# Designing a nanobody against a Bradyrhizobium helix-turn-helix protein

The target is a helix-turn-helix protein from Bradyrhizobium, possibly one domain of it: MQEKTASKRLVLPREARSRIPCGNTKLYGLINEGRIVAYKNGRRTMIDLDSIEAYHASLPRIAPKPKVMSK

The starting binder is a 123-residue nanobody: QVQLQESGGGLVQAGGSLRLSCAASERSSRTLSFGWFRQAPGREREFLAQILVKNGKTYYAESVKDRTTISRDNAKNTVYLEMNNLNADDTGIYFCAAFVRIKEYSPYGEFYWGQGTQVTVSS

A model of the two together, with the target as the first chain:
């Protein structure tokens, strides 16, 4: 077991779904394909925030039609 | 179980390039991907690039995709990060990571992280 690393940042699945965003089916699909990392912490599933940020940051960008860019 | 060792950091001139290596201690059939992250002082860790072991597919953070390449040498079990056109904002500690399933068909896994290698960009 790797004993040293940066500390894990973990969120509940509800928070993960909000951050991506996606529904529950998509979240577990991403987990199963290895894009999102899930941990079992007792009875709770926890989602690795770094993996969420990696997935989100890597999404392809399609140039949107210009409009109001105030976001 | 997987141990990762980064190398290739150091001082780099602005406008220059970095080339980092990450050697994995052993090959595992449960390793799904390798990635590179970085962390500047006082900032959160930032994703840079990922490569999938099975098919070699690569993913890049939008912010760096135009100047960054991740690649893997299967024979040496080593992953590389190249980044060009560096500037001061690229200063930080660069980490290699591996995503490994806890067992072959489990949805659960673990990120394994290297110790990091410092990259400092001077102007």
């Amino acid at each position: 077991m790797q004993e040293k690393t940066a500390s894990k940042r973990l969120v509940l699945p509800r928070e993960a779904r909000s951050r991506i965003p996606c529904g529950n089916t998509k979240l577990y699909g991403l987990i199963n394909e290895g894009r999102i990392v899930a941990y079992k912490n007792g009875r709770r599933t926890m989602i690795d925030l770094d993996s969420i940020e990696a997935y989100h940051a890597s999404l392809p960008r399609i140039a949107p039609k210009p409009k109001v860019m105030s976001k | 179980q997987v141990q990762l060792q980064e190398s290739g950091g150091g001082l780099v001139q602005a406008g220059g390039s970095l080339r980092l290596s990450c050697a994995a201690s052993e090959r595992s059939s449960r390793t799904l991907s390798f990635g590179w992250f970085r962390q500047a002082p006082g900032r959160e860790r930032e994703f840079l690039a990922q490569i999938l072991v099975k098919n070699g597919k690569t993913y890049y953070a939008e912010s760096v995709k135009d100047r960054t390449t991740i690649s893997r040498d299967n024979a040496k079990n080593t992953v590389y990060l190249e980044m060009n056109n560096l500037n001061a904002d690229d200063t930080g500690i660069y980490f290699c990571a591996a995503f490994v399933r806890i067992k072959e068909y489990s949805p659960y896994g673990e990120f394994y992280w290297g110790q990091g290698t410092q990259v400092t960009v001077s102007s």

The target site runs from a helix (I31 to E33) through a loop (G34 to V37) into a strand (A38 to K40). It also includes a strand carrying R44 and T45, and a helix and loop spanning E53 to R61. Every structure and outcome here is a computed prediction, and none comes from an assay.

Each candidate is compared with the parent sequence, the best design so far. Substitutions are always in the nanobody, numbered sequentially rather than by an antibody scheme. The starting design has no reliable modelled pose on the target.

1. What happens with Y to K at position 59, in CDR2, and F to R at position 111, in CDR3? Predicted affinity decreases. Both substitutions trade an aromatic ring for a positive charge, but neither parent nor candidate docks convincingly, so contacts cannot explain the loss.

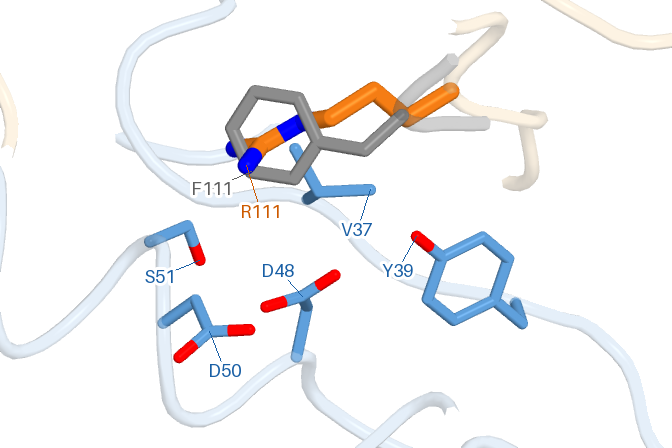
F to R at position 111 near target V37 and Y39, with the old side chain gray, the new one orange and target residues blue. Each close-up shows one of several predicted models, with close polar atoms joined by dashes; the text goes by what most predictions agree on, which may be fewer bonds.

2. What about Y to H at position 59, with E to D at 110 and Y to M at 112 in CDR3? Predicted affinity is about the same. A smaller ring, a shorter acid and a flexible hydrophobic side chain leave the pose unresolved.

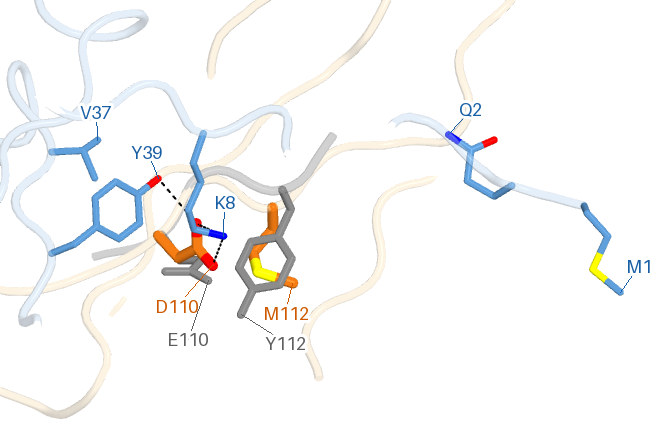
E to D at 110 and Y to M at 112, with target K8, V37 and Y39.

3. How do Y to F at position 108 and E to S at 110 fare? There is little change in predicted affinity. CDR3 gives up a hydroxyl and a negative charge, and there is still no dependable pose to interpret.

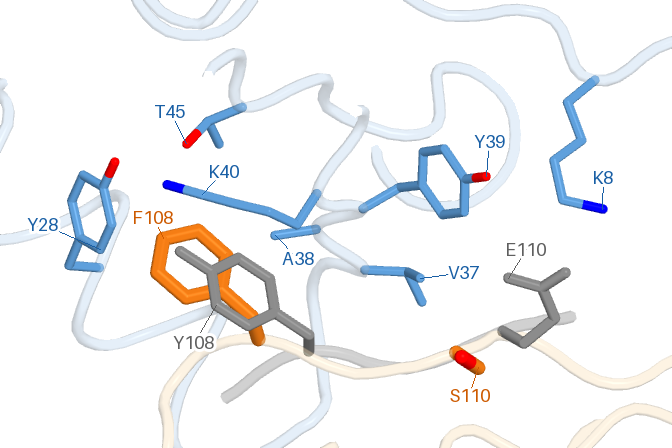
Y to F at 108 and E to S at 110, with target K8, Y39, K40 and T45.

4. What follows from L to F at position 32, in CDR1, and Y to P at 108? The pair is predicted to destabilize the complex. Proline restricts the backbone and removes a broad ring, though without a trustworthy pose the cause stays open.

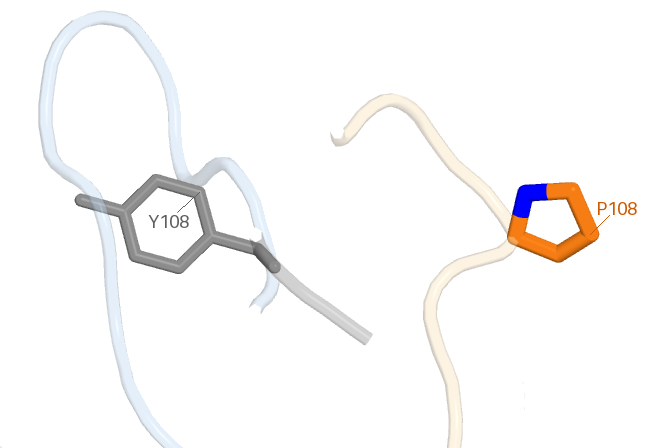
Y to P at 108, with the old binder laid onto the new pose and no target residue close enough to draw.

5. What do Y to F at position 59 and F to M at 111 do? Predicted affinity increases greatly, and this candidate becomes the parent sequence. A well-defined pose appears, with F59 against target R35 and M111 against target V37. A phenyl ring can lie along an arginine side chain, and flexible methionine can mould around valine. Both fits are plausible, but their contributions cannot be separated.

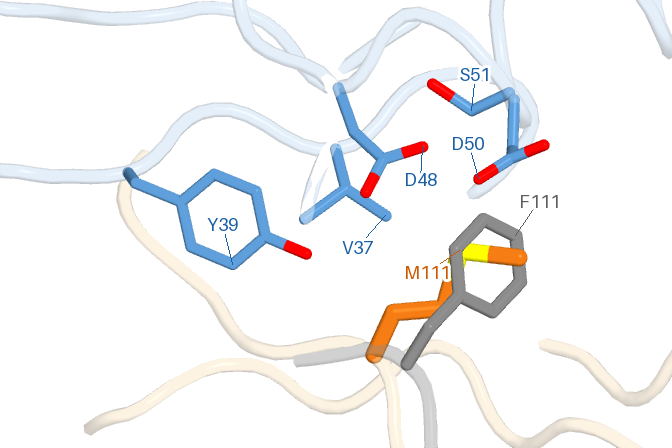
F to M at 111, with target V37, Y39 and S51.

6. What is the effect of Y to W at position 108 and E to A at 110? They are predicted to stabilize the complex, and both carry forward. Like the tyrosine, W108 rests on target Y39 and K40 and hydrogen-bonds to target T45, although it loses packing against A38 and T45. A110 still touches target Y39 but gives up the glutamate's salt bridge to target K8. The contacts alone do not explain the gain; the larger ring may cover the strand better.

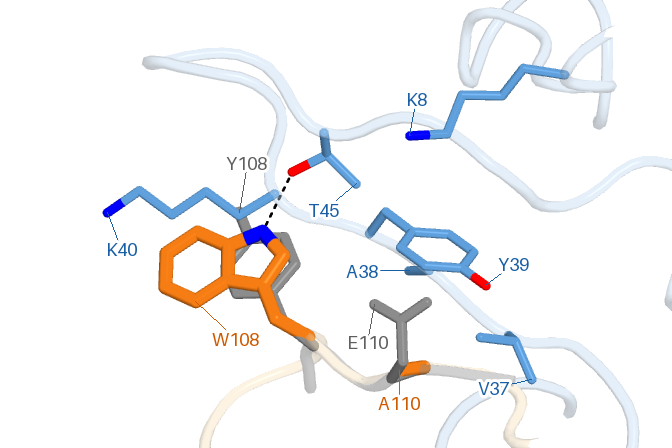
Y to W at 108 and E to A at 110, with target K8, Y39, K40 and T45.

7. How does the parent respond to S to H at position 33, L to P at 52 and F to T at 99, one in each CDR? Predicted affinity decreases sharply. H33 keeps the hydrogen bond to the target G34 backbone, but P52 loses leucine's light touch on the target. Where F99 lay against target R35, V37 and S51, T99 only grazes G34 and V37. Binder Q50 also loses its hold on target G34 and R35. A loosened grip on this loop probably outweighs the new packing elsewhere.

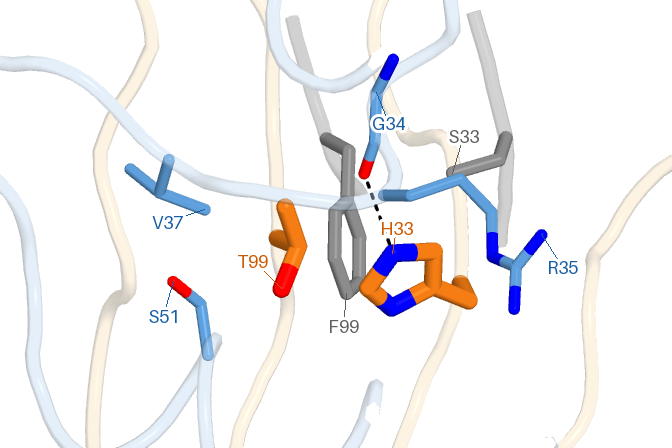
F to T at 99 and S to H at 33, with target G34, R35 and V37.

8. What comes of F to L at position 59 and G to W at 109? A large drop in predicted affinity follows, and the pose becomes uncertain. In the parent, G109 makes a backbone-to-backbone hydrogen bond with target A38, so tryptophan may be too bulky for such a close approach. Losing the ring against target R35 could matter too.

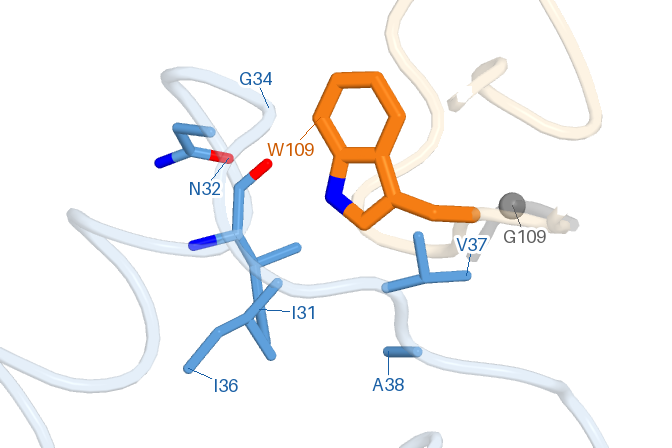
G to W at 109, laid onto the earlier pose, with target I31, I36 and A38.

9. What about L to N at position 52, F to V at 99 and G to T at 109? Predicted affinity increases, and all three join the parent sequence. T109 keeps the backbone pairing with target A38 and adds a hydrogen bond to that backbone, presumably through its hydroxyl. V99 nestles against target G34 and V37, while N52 only brushes target E33. Binder L32 and S33 gain packing on target N32 and G34. This closer fit may compensate for binder Q50 losing its bond to target R35, and binder F37 its contact with target A54.

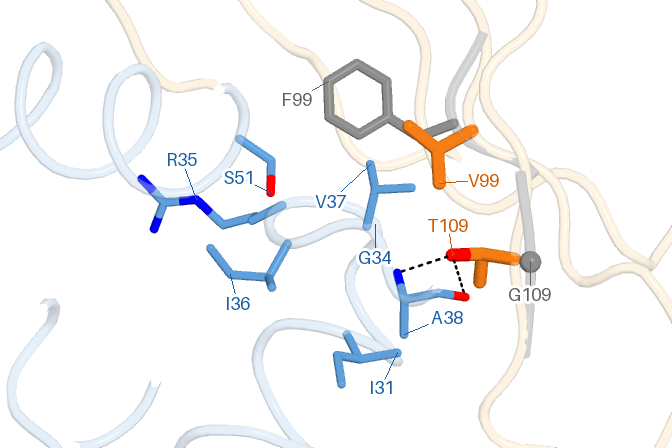
G to T at 109 and F to V at 99, with target G34, V37 and A38.

10. What changes with I to L at position 102 and P to E at 107, both in CDR3? Predicted affinity is essentially unchanged, so the parent stays. Neither residue at 102 holds a steady contact. E107 keeps proline's contact with target Y28 and adds packing and a hydrogen bond at target T45, a reminder that extra contacts need not bring a net gain.

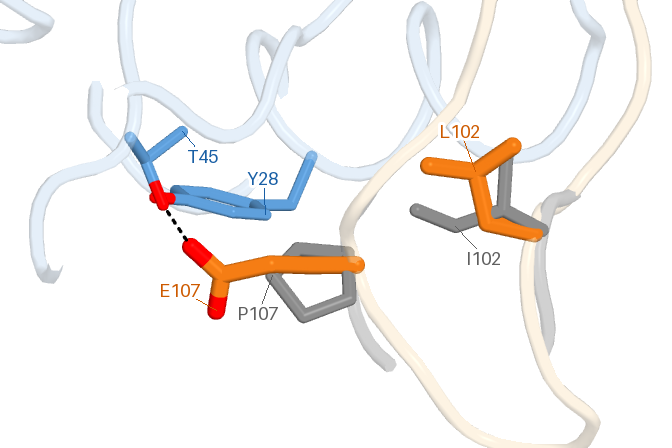
P to E at 107 and I to L at 102, with target Y28 and T45.

11. How do L to I at position 32 and V to M at 99 perform? They are predicted to destabilize the complex severely, and no reliable pose remains. In the parent, L32 and V99 both press on target G34. Glycine lets a partner come very close, so even substitutions that stay hydrophobic may upset the fit.

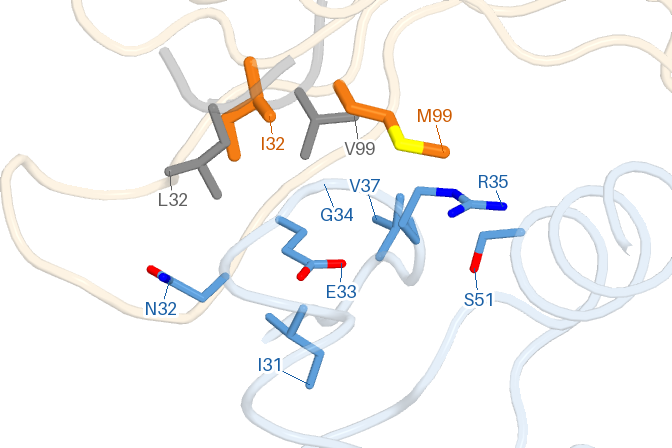
V to M at 99 and L to I at 32, with target N32, G34 and V37.

12. What results from T to S at position 109 and Y to W at 112? Predicted affinity decreases steeply. S109 retains the backbone pairing with target A38 but loses the additional hydrogen bond, perhaps because threonine's methyl group helps aim the hydroxyl. W112 reaches target K4, where tyrosine had no steady contact, and binder W108 loses the packing it has on target T45 in this parent. Either substitution could be responsible.

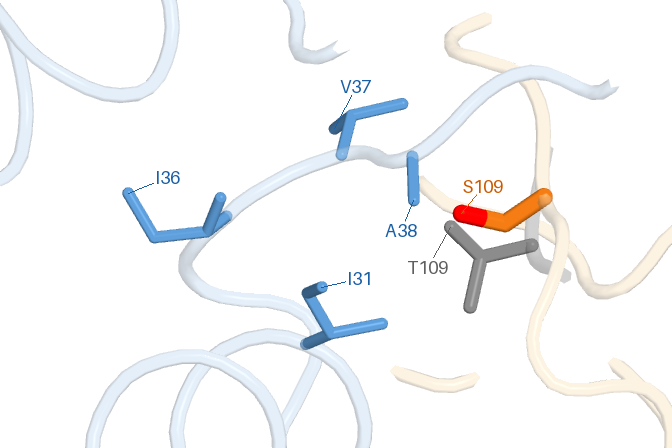
T to S at 109, with target I31, V37 and A38.

13. What if N to L at position 52, V to F at 99 and W to Y at 108 restore three starting residues? Predicted affinity falls a long way. Their contacts hardly change: L52 skims target E33 and now R35, F99 covers target G34 and V37, and Y108 matches the tryptophan's partners. Elsewhere, hydrogen bonds form, but binder L32 leaves target N32 and binder P107 leaves target Y28. These shifts do not clearly account for so large a loss.

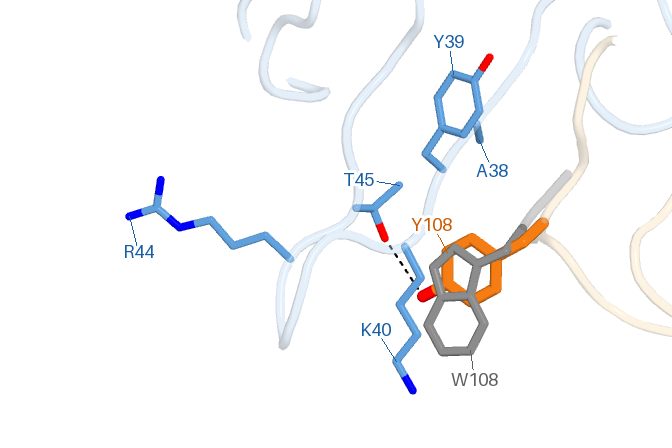
W to Y at 108, with target Y39, K40 and T45.

14. Where do L to M at position 32 and F to L at 59 lead? Predicted affinity decreases greatly, with no convincing pose. The parent uses L32 against target N32 and G34, and F59 against target R35. Both replacements are hydrophobic, which suggests that shape matters at one or both positions.

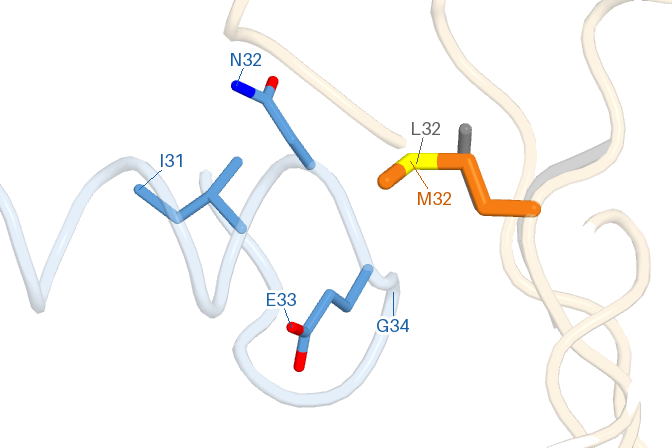
L to M at 32, laid onto the earlier pose, with target N32 and G34.

15. What do V to L at position 100 and P to E at 107 bring? The pair is predicted to stabilize the complex, giving a new parent sequence. Like valine, L100 has no lasting target contact. E107 trades proline's packing on target Y28 for glancing contacts with I31, A38 and T45, while binder I102 now meets target K40. E107 brought no gain alongside L102 in candidate 10, so L100 may help indirectly by shaping CDR3, though it is never tested alone.

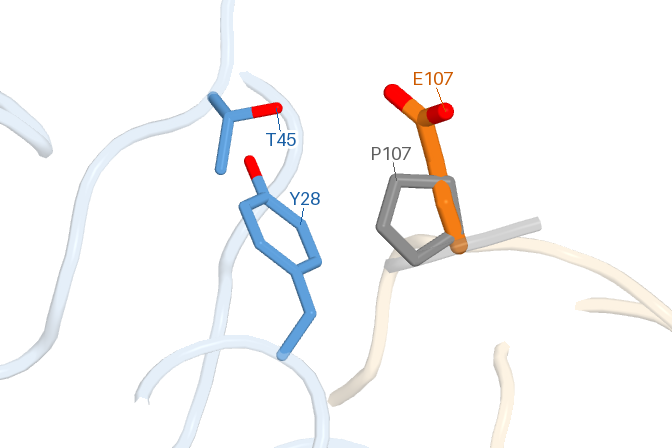
P to E at 107, with target Y28 and T45.

16. What happens with V to N at position 99 and W to V at 108? The complex is predicted to be much less stable, and the pose is no longer well defined. Asparagine puts a polar amide where valine met target G34 and V37. Valine at 108 probably cannot span target Y39, K40 and T45, and its side chain cannot hydrogen-bond.

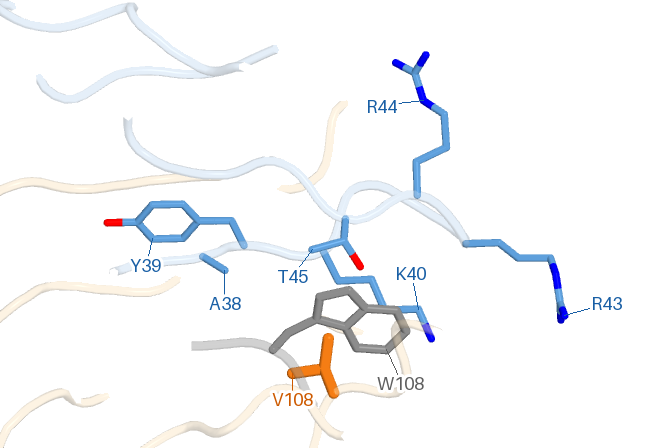
W to V at 108, with target Y39, K40 and T45.

17. How do R to D at position 101 and I to V at 102 fare? Predicted affinity decreases heavily, leaving no dependable pose. In the parent, R101 hydrogen-bonds to target N32 and I102 leans on target K40. Both replacements are shorter and may fail to reach, and aspartate also reverses the charge.

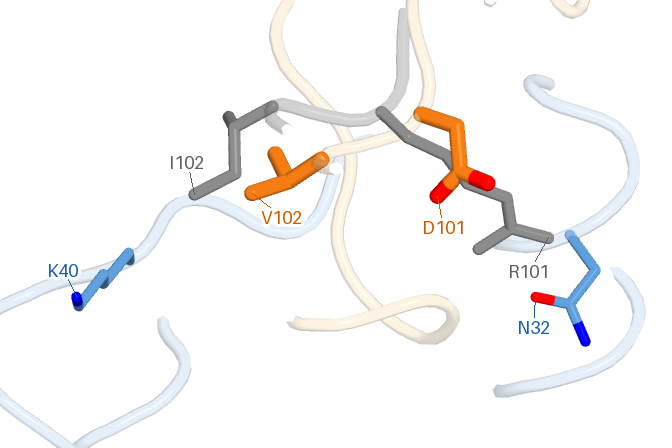
I to V at 102 and R to D at 101, laid onto the earlier pose, with target N32 and K40.

18. What is the effect of F to L at position 59 with T to S at 109? They are predicted to destabilize the complex strongly, and the pose is again uncertain. S109 kept a pose in candidate 12, whereas every candidate with L59 lacks one. That points toward the ring on target R35 being important, although L59 always arrives with another substitution.

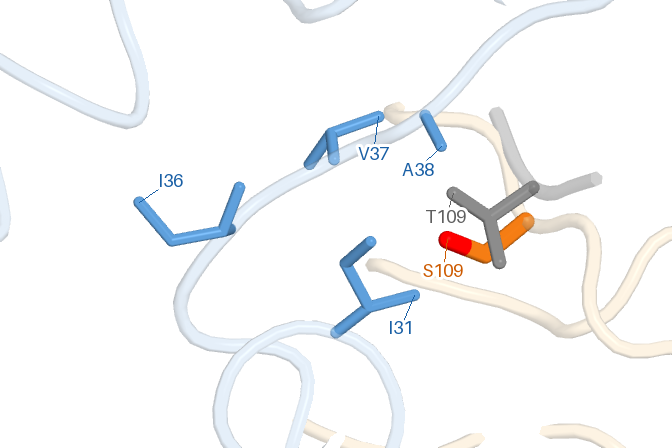
T to S at 109, with target I36, V37 and A38.

19. What about W to Y at position 108 and A to E at 110? Predicted affinity decreases, and the parent stays. Y108 preserves the packing but loses the hydrogen bond to target T45. E110 touches target Y39, as alanine did, without regaining its salt bridge. Binder I102 loses target K40, and binder M111 loses its backbone hydrogen bond to target Y39, suggesting that CDR3 sits less snugly along the strand.

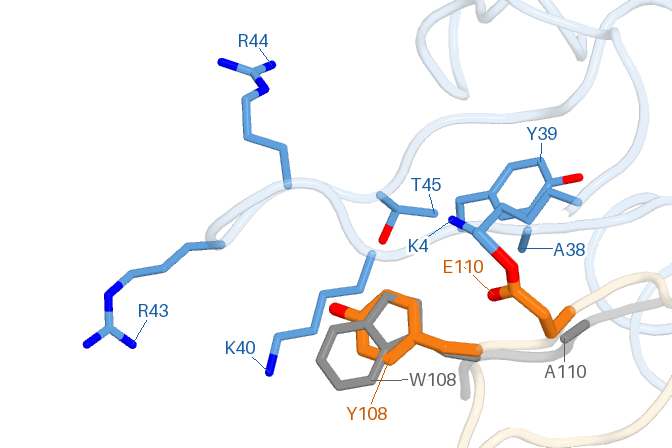
W to Y at 108 and A to E at 110, with target Y39, K40 and T45.

The best design is candidate 15, which has a confidently modelled interface and far higher predicted affinity than the start: QVQLQESGGGLVQAGGSLRLSCAASERSSRTLSFGWFRQAPGREREFLAQINVKNGKTFYAESVKDRTTISRDNAKNTVYLEMNNLNADDTGIYFCAAVLRIKEYSEWTAMYWGQGTQVTVSS

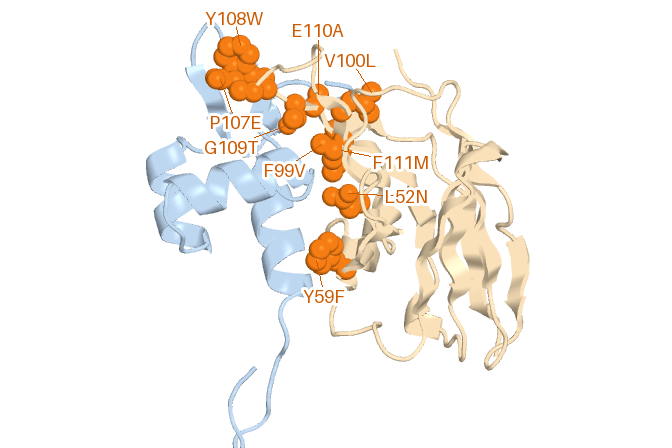
The final complex, with the target pale blue, the binder pale orange and side chains that differ from the start as orange spheres.

So what does this target want? Along its strand, the predictions favor a closely fitted CDR3: a large hydrogen-bonding aromatic, W108, over target Y39, K40 and T45; threonine at 109 bonded to the target A38 backbone; a small A110 against target Y39; and a flexible hydrophobic M111 on target V37.

Around the target's G34 loop, they favor a compact V99, leucine at 32 and a phenyl ring at 59 against target R35. Polar S33, Q50 and N52 bond to the target backbone there. R101 and I102 reach target N32 and K40, with L100 and E107 possibly supporting the CDR3 shape. In the framework, F47 and E62 meet target A54, A57 and P60, while binder E44 sits near the like-charged target E53, a possible repulsion left untested.

The predictions argue against leucine at 59, tryptophan or serine at 109, polar residues at 99, smaller residues at 108, reshaping L32, and shortening R101 and I102. Every candidate combines substitutions, so these preferences are firmer for the combinations than for any single residue.